Designing a nanobody against an ArsR family regulator

The target is an ArsR family transcriptional regulator from Bacillota.

Target sequence: MDPEERELVRVYRALGDQTRLAMVRLLARREEMGCGELAEALDLTRPTLSYHTRILEESRLIDVRKEGAYRFYRLRRADVGRWAPAVLGTLKGDIES

Starting nanobody, numbered sequentially along the chain: QVQLVESGGGSVQAGGSLRLSCAASGNLEEFFVMGWFRQGPGKEREGVASIKVITGRQYYTDSVKGRFTISQDNAKNTIYLQMNSLKPEDTAMYFCAGTDDIKAKPFDPSSMDYWGRGTQVTVSS

A model of the two together, with the target as the first chain:
């Protein structure tokens, strides 16, 4: 399998979920969000948040920064922009032609 | 910046229905929370219905639950308020509002950064 196709499959798998898509869109609006902040914004429990953020991290769509017991999430914008630019297009305004 | 324009207000007899629309000049998904607030004669502005734009989760004040429905159409950059079984106490100026603040409470007017001019709803007995 072509390495680029392998990356594309990984990205589709990670973003083929309503919750994870919402996480990516929300993180695209912010430089960084804490675990509690993200969970509250999306009406998620902490275990559900951890499940979904782990999938995004393993797919290299987000970075996780740990500070003691706290976790902070950041979108890997270059990777999202490369493989799934449509996810970012709505947040930056109109649909481009 | 972003402008919010309400429409659909008017006069109706008790038991009737109205549908309010709020068109945003910008992209609806730039908001975290949008909603409808109302202010009756001599009363404080209060929340009616709100929606978390990114998740679609809806919130209603108790007095309108089961009668009012908020919805969004991202393609048209519009939110709606379907108001059924209207009562005289629903008479008010209705305002569309929104914010991108992820800490905003659904019904907190002080959290809202953008407001429409309002549309009058009058329900006669």
């Amino acid at each position: 399998m072509d390495p680029e196709e392998r990356e594309l499959v990984r990205v589709y798998r990670a973003l083929g979920d309503q919750t994870r898509l919402a996480m990516v869109r929300l993180l695209a609006r912010r430089e960084e969000m804490g675990c509690g902040e993200l969970a509250e914004a999306l009406d998620l429990t902490r275990p559900t948040l951890s499940y979904h953020t782990r999938i995004l991290e393993e797919s290299r769509l987000i970075d996780v920064r740990k500070e003691g017991a706290y976790r902070f999430y950041r979108l890997r914008r270059a990777d999202v922009g490369r493989w799934a630019p449509a996810v970012l297009g709505t947040l930056k305004g109109d649909i481009e032609s | 910046q972003v402008q919010l324009v309400e429409s659909g207000g008017g006069s109706v007899q008790a038991g009737g229905s109205l549908r309010l629309s709020c068109a945003a000049s910008g992209n609806l998904e730039e908001f975290f929370v949008m909603g409808w607030f109302r202010q009756g004669p001599g009363k404080e502005r209060e929340g009616v219905a709100s929606i978390k734009v990114i998740t679609g989760r809806q919130y209603y004040t108790d007095s309108v639950k089961g009668r009012f429905t908020i919805s969004q159409d991202n393609a048209k950059n519009t939110i709606y308020l379907q108001m059924n079984s209207l009562k005289p106490e629903d008479t008010a100026m209705y305002f569309c509002a929104g914010t991108d603040d992820i800490k905003a409470k659904p019904f907190d007017p002080s959290s809202m950064d953008y407001w429409g001019r309002g549309t009058q709803v009058t329900v006669s007995s």

Every structure and change in binding described here is a prediction, not a measurement.

Q: What happens when the nanobody takes E29->V and F31->I in CDR1, with R57->S in CDR2?

A: Predicted affinity decreases sharply. Originally, the binder's E29 backbone hydrogen-bonds to target R29, F31 grazes that arginine, and R57 forms a salt bridge with target D43. The candidate cannot be placed reliably, and no single substitution can be blamed.

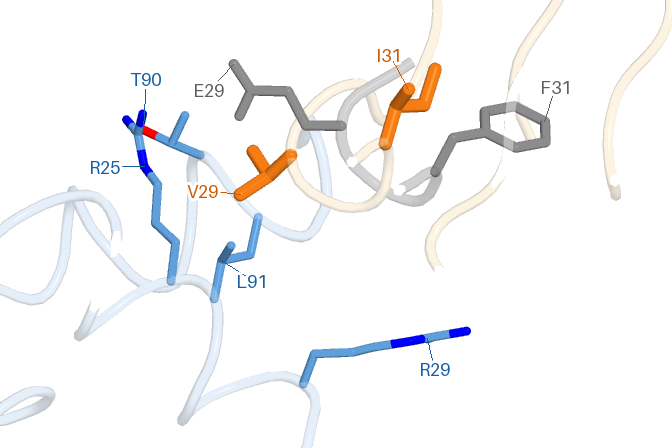
E29->V and F31->I near target R25, R29 and L91, with old side chains gray, new ones orange and target residues blue. Throughout, dashed lines are the polar contacts of just the one model drawn; the discussion ignores those that don't recur across predictions.

Q: How does the starting design respond to Y59->W in CDR2?

A: This is predicted to improve binding, and it becomes the best design so far. Tryptophan gives up the tyrosine's hydrogen bond to target D43 and makes no lasting contact. Binder T55 now hydrogen-bonds to that aspartate, so the benefit may be indirect.

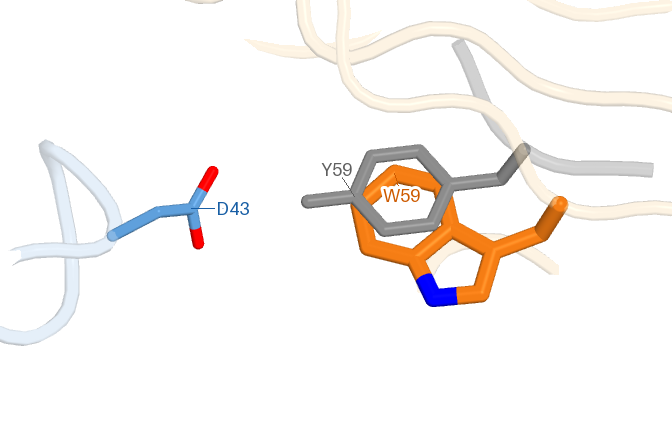
Y59->W beside target D43.

Q: What if we add E29->W and E30->I in CDR1, and F107->L in CDR3?

A: Predicted affinity increases, and all three are kept. Both glutamates had backbone hydrogen bonds to target R29; now W29 rests against target R25 and I30 against target R29. Long arginine side chains offer surfaces for such packing, and removing binder E30 may also ease repulsion from target D94. Position 107 has no stable contact either way, and the credit cannot be divided.

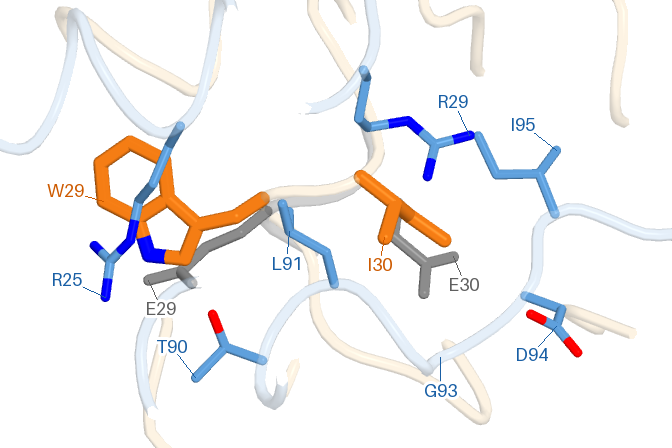
E29->W and E30->I near target R25, R29 and D94.

Q: Does removing a methyl group, with T55->S in CDR2, matter?

A: The candidate is inferior by the score and is set aside. Serine keeps the hydrogen bond to target D43 and lies against it, but loses threonine's packing with target L42. That small hydrophobic contact probably helps in this pose.

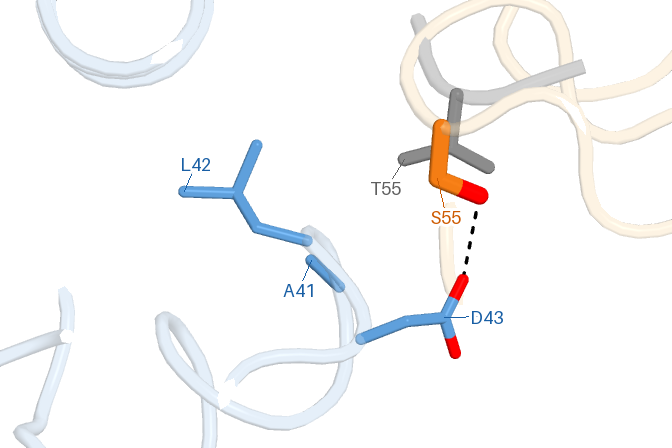
T55->S beside target A41, L42 and D43.

Q: What about I30->Q in CDR1?

A: Predicted affinity is essentially unchanged, so isoleucine stays. Glutamine trades packing against target R29 for a backbone hydrogen bond to it, apparently an even exchange.

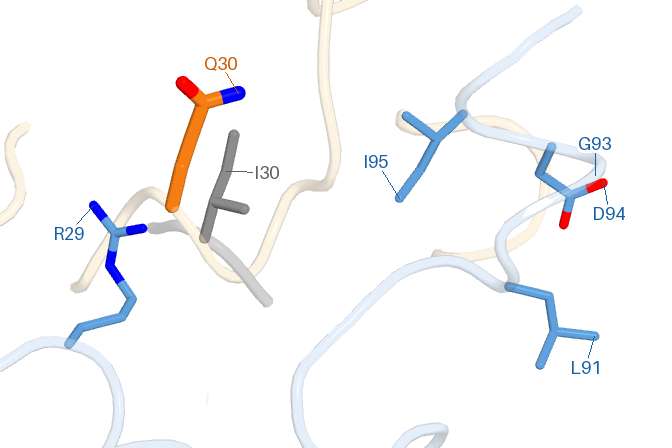
I30->Q near target R29, L91 and D94.

Q: How does F32->Q in CDR1 fare alongside T55->V and R57->Y in CDR2?

A: By the model, this candidate is much less likely to bind. It has no dependable pose. It removes the ring lying against target L26 and A41, plus the hydroxyl and positive charge that engage target D43. Any of these losses could contribute.

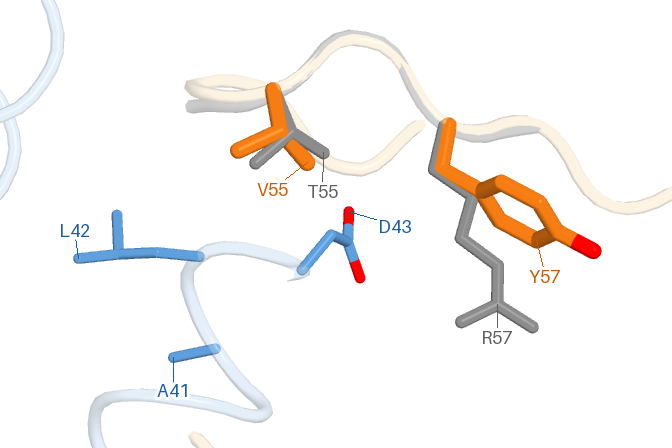
T55->V and R57->Y, overlaid on the earlier pose, near target L42 and D43.

Q: What does K52->M in CDR2 do alone?

A: It is predicted to impair binding severely. The lysine hydrogen-bonds to the backbone of target E40 and A41 and pairs with the charge of target D43. Methionine has a similar shape but can do neither, which likely explains why no convincing complex emerges.

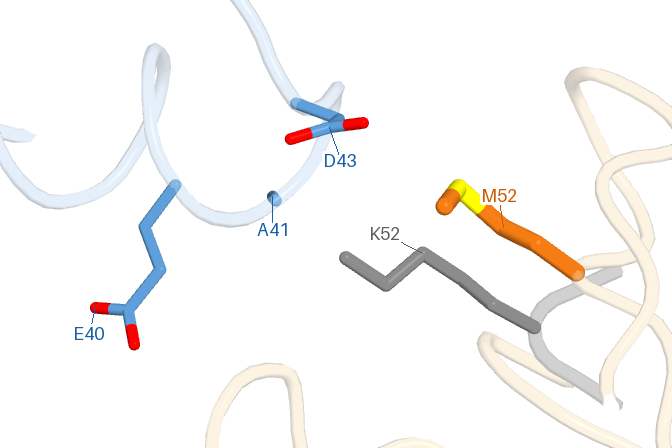
K52->M beside target E40, A41 and D43.

Q: Suppose T55->S in CDR2 comes with K103->P and Y114->S in CDR3?

A: The result is expected to be a stronger binder and becomes the best design so far. S55 again engages target D43 while losing target L42, P103 drops a faint contact with target E37, and S114 newly brushes target L91. The nanobody shifts, bringing its V2, I30 and F31 against that leucine. Meanwhile, binder I54 leaves target A22 and L42, and binder D100 loses a backbone hydrogen bond to target R30. Since T55->S alone was unfavorable, the gain plausibly depends on one or both CDR3 substitutions.

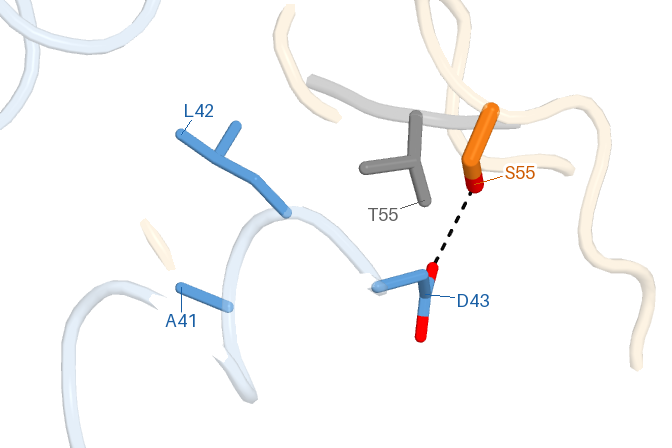
T55->S with target A41, L42 and D43.

Q: What follows from T99->V, K105->G and P106->I, all in CDR3?

A: This candidate is superior by the score, and all three carry forward. Valine, like threonine before it, only skims target L91, and the other two positions hold no persistent contact before or after. The contacts do not explain the gain.

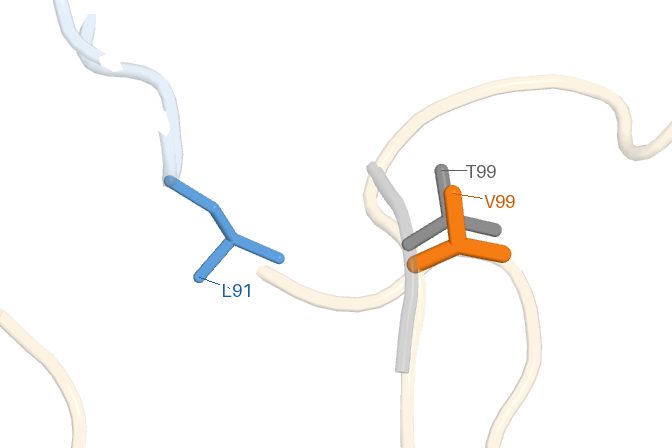
T99->V near target L91.

Q: What is the effect of F31->G in CDR1?

A: Predicted affinity decreases. Glycine cannot replace the ring's packing against target L91, and as the pose moves, binder V2 and D100 also lose interactions with that leucine. New contacts, including a salt bridge from D100 to target R25, apparently fail to compensate.

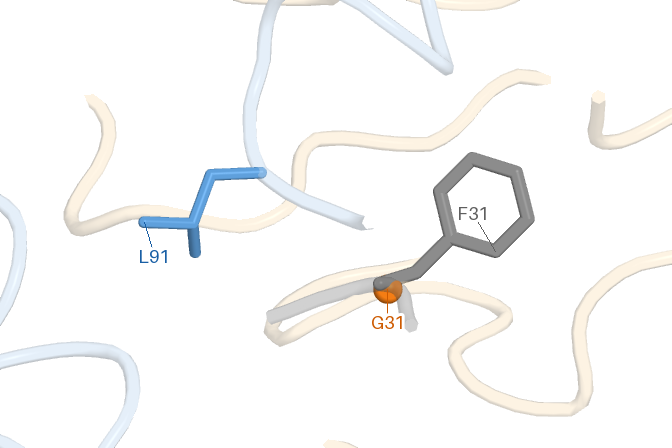
F31->G beside target L91.

Q: How about I30->F in CDR1, with I54->R and S55->T in CDR2?

A: A much weaker binder is expected. Isoleucine 30 packed against target L91, whereas phenylalanine makes only glancing contacts. R54 stays against target Q18 and adds a hydrogen bond to target T19, T55 retains target D43, and binder W29 gains target L21. Poorer packing at position 30 may matter, but the contacts hardly explain so large a drop.

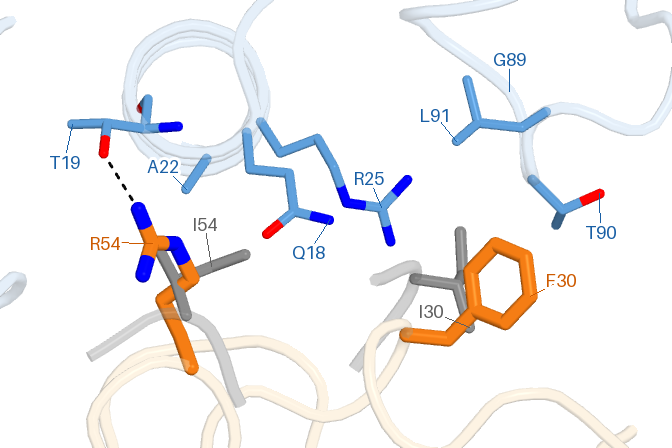
I54->R and I30->F near target Q18, T19 and L91.

Q: Where do I54->V in CDR2 and G98->S and D101->L in CDR3 lead?

A: Predicted affinity decreases steeply, with no reliable pose. Beforehand, I54 meets target Q18, G98 grazes target L91, and D101 forms salt bridges with target R29 and R30. Losing that negative charge is a reasonable suspect, though it is not isolated here.

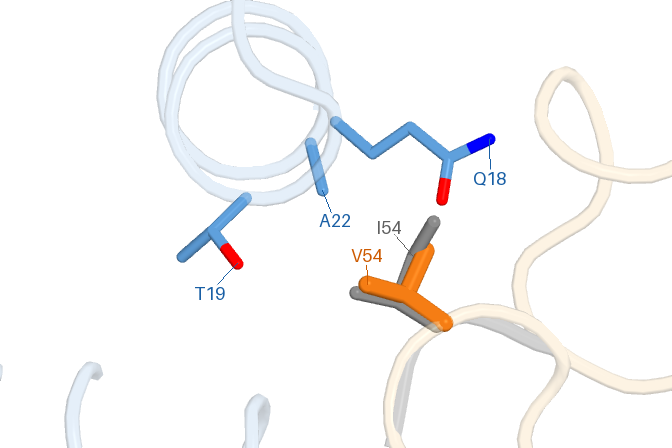
I54->V, overlaid on the earlier pose, near target Q18, T19 and A22.

Q: What if each CDR changes, through F31->A, K52->Y and D113->E?

A: The candidate is far inferior by the score. A31 loses target L91. Y52 still touches target D43, but without lysine's salt bridge or hydrogen bonds. E113 keeps its charge yet loses the salt bridge to target K92. The nanobody also shifts, rearranging its CDR1 packing, so several causes are possible.

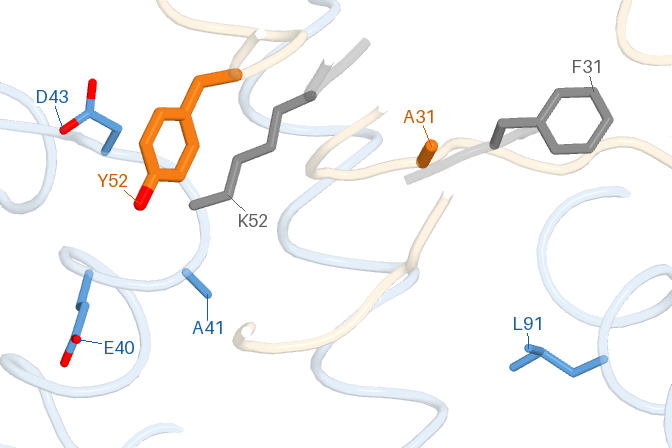
K52->Y and F31->A near target E40, A41, D43 and L91.

Q: How do the conservative substitutions I30->L and F32->W in CDR1 and D100->E in CDR3 turn out?

A: Together they are predicted to impair binding greatly, leaving the pose uncertain. In the best design so far, I30 contacts target L91 and F32 contacts target L26 and A41, while D100 forms a salt bridge with target R29 and a hydrogen bond to the backbone of target L91. Shape and length may matter here as much as chemical class.

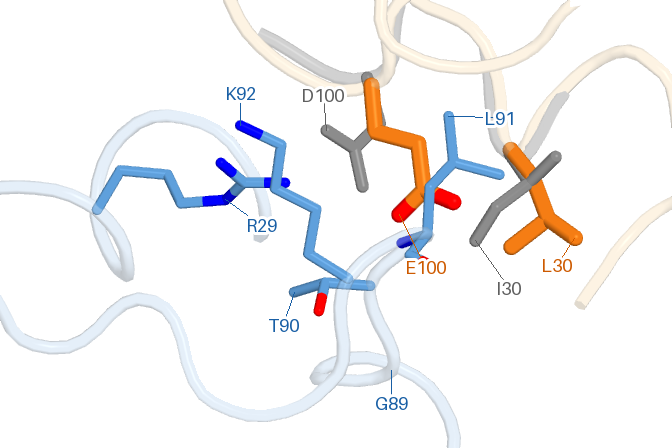
D100->E and I30->L, overlaid on the earlier pose, near target R29 and L91.

Q: What does R57->Y in CDR2 do by itself?

A: The model makes binding far less likely. Tyrosine still lies against target D43 but cannot form arginine's salt bridge, suggesting that the charge matters. Binder W29 gains target L21, while binder V2, F31 and D100 lose interactions with target L91.

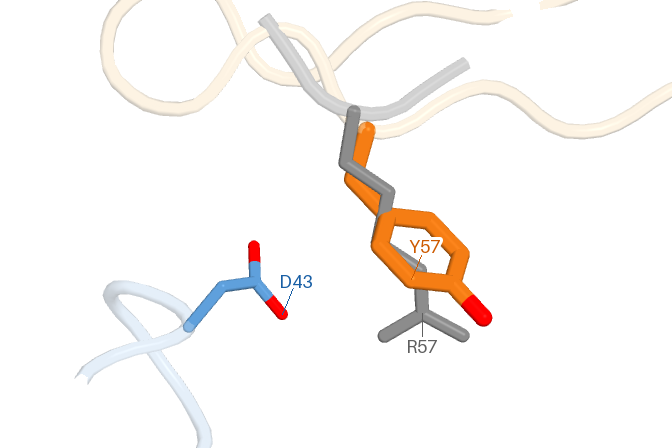
R57->Y beside target D43.

Q: And D101->P in CDR3?

A: This is expected to be a far weaker binder, and it has no trustworthy pose. Proline removes the charge paired with target R29 and R30 and also constrains the backbone; either effect could be responsible.

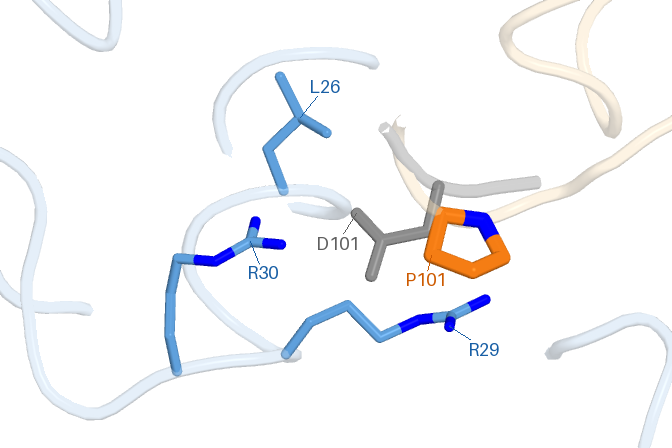
D101->P, overlaid on the earlier pose, near target L26, R29 and R30.

Q: What comes of reversing a CDR2 charge with K52->E?

A: Predicted affinity decreases drastically, and no clear placement emerges. Glutamate cannot donate lysine's hydrogen bonds to the backbone of target E40 and A41, and it would probably repel target D43.

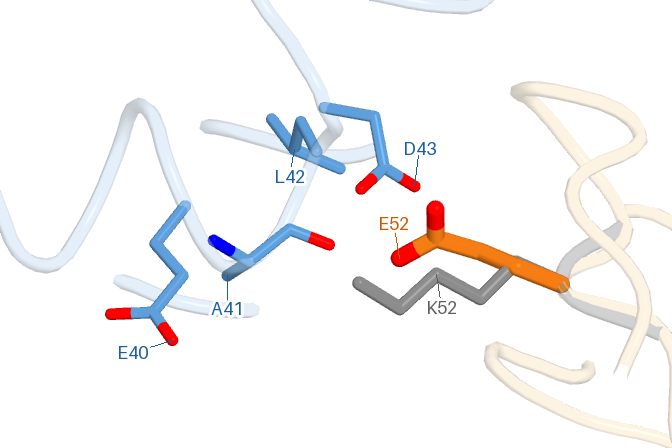
K52->E, overlaid on the earlier pose, near target E40, A41 and D43.

Q: How does CDR2 take K52->N, I54->L and S55->W together?

A: By the score, the candidate is greatly inferior. Its pose is unresolved, but asparagine lacks lysine's reach and charge, tryptophan replaces a small hydrogen-bonding partner of target D43, and leucine reshapes the side chain facing target Q18. The earlier single substitutions suggest that losing K52 could be enough.

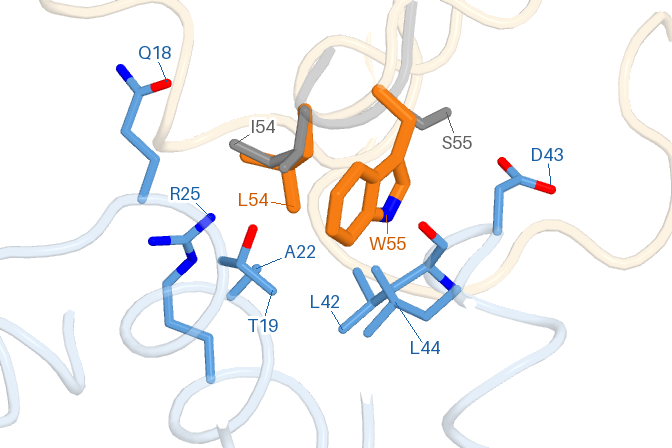
S55->W and I54->L, overlaid on the earlier pose, near target Q18, L42 and D43.

The best design overall carries E29->W, E30->I, T55->S, Y59->W, T99->V, K103->P, K105->G, P106->I, F107->L and Y114->S. It has a confidently modelled interface and is expected to be a much stronger binder than the start.

Final sequence: QVQLVESGGGSVQAGGSLRLSCAASGNLWIFFVMGWFRQGPGKEREGVASIKVISGRQWYTDSVKGRFTISQDNAKNTIYLQMNSLKPEDTAMYFCAGVDDIPAGILDPSSMDSWGRGTQVTVSS

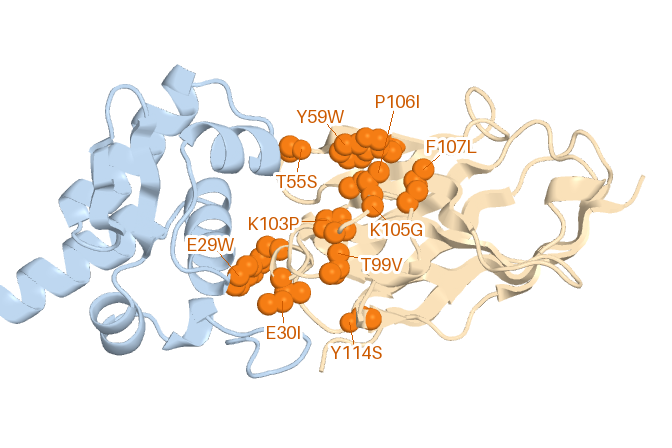
The final complex, with the target pale blue, the binder pale orange and side chains that differ from the start as orange spheres.

For this target, the predictions favor complementary charges combined with hydrophobic packing. Around target D43, they favor positive side chains at binder positions 52 and 57, with a small hydroxyl-bearing residue at 55. Across from the target's basic residues, the best design has aspartates: D100 and D101 at target R29, D101 also at target R30, and D113 at target K92. Of these three, only D101 is tested alone.

Hydrophobic binder residues carry the rest: V2, I30 and F31 gather around target L91, F32 and I102 cover target L26 and A41, W29 lies against target R25, and I54 meets target Q18. The predictions argue against neutralizing or reversing the binder's K52, replacing R57 with tyrosine, putting proline at 101 or stripping the ring from F31. Even conservative substitutions deserve caution when several contact positions change at once.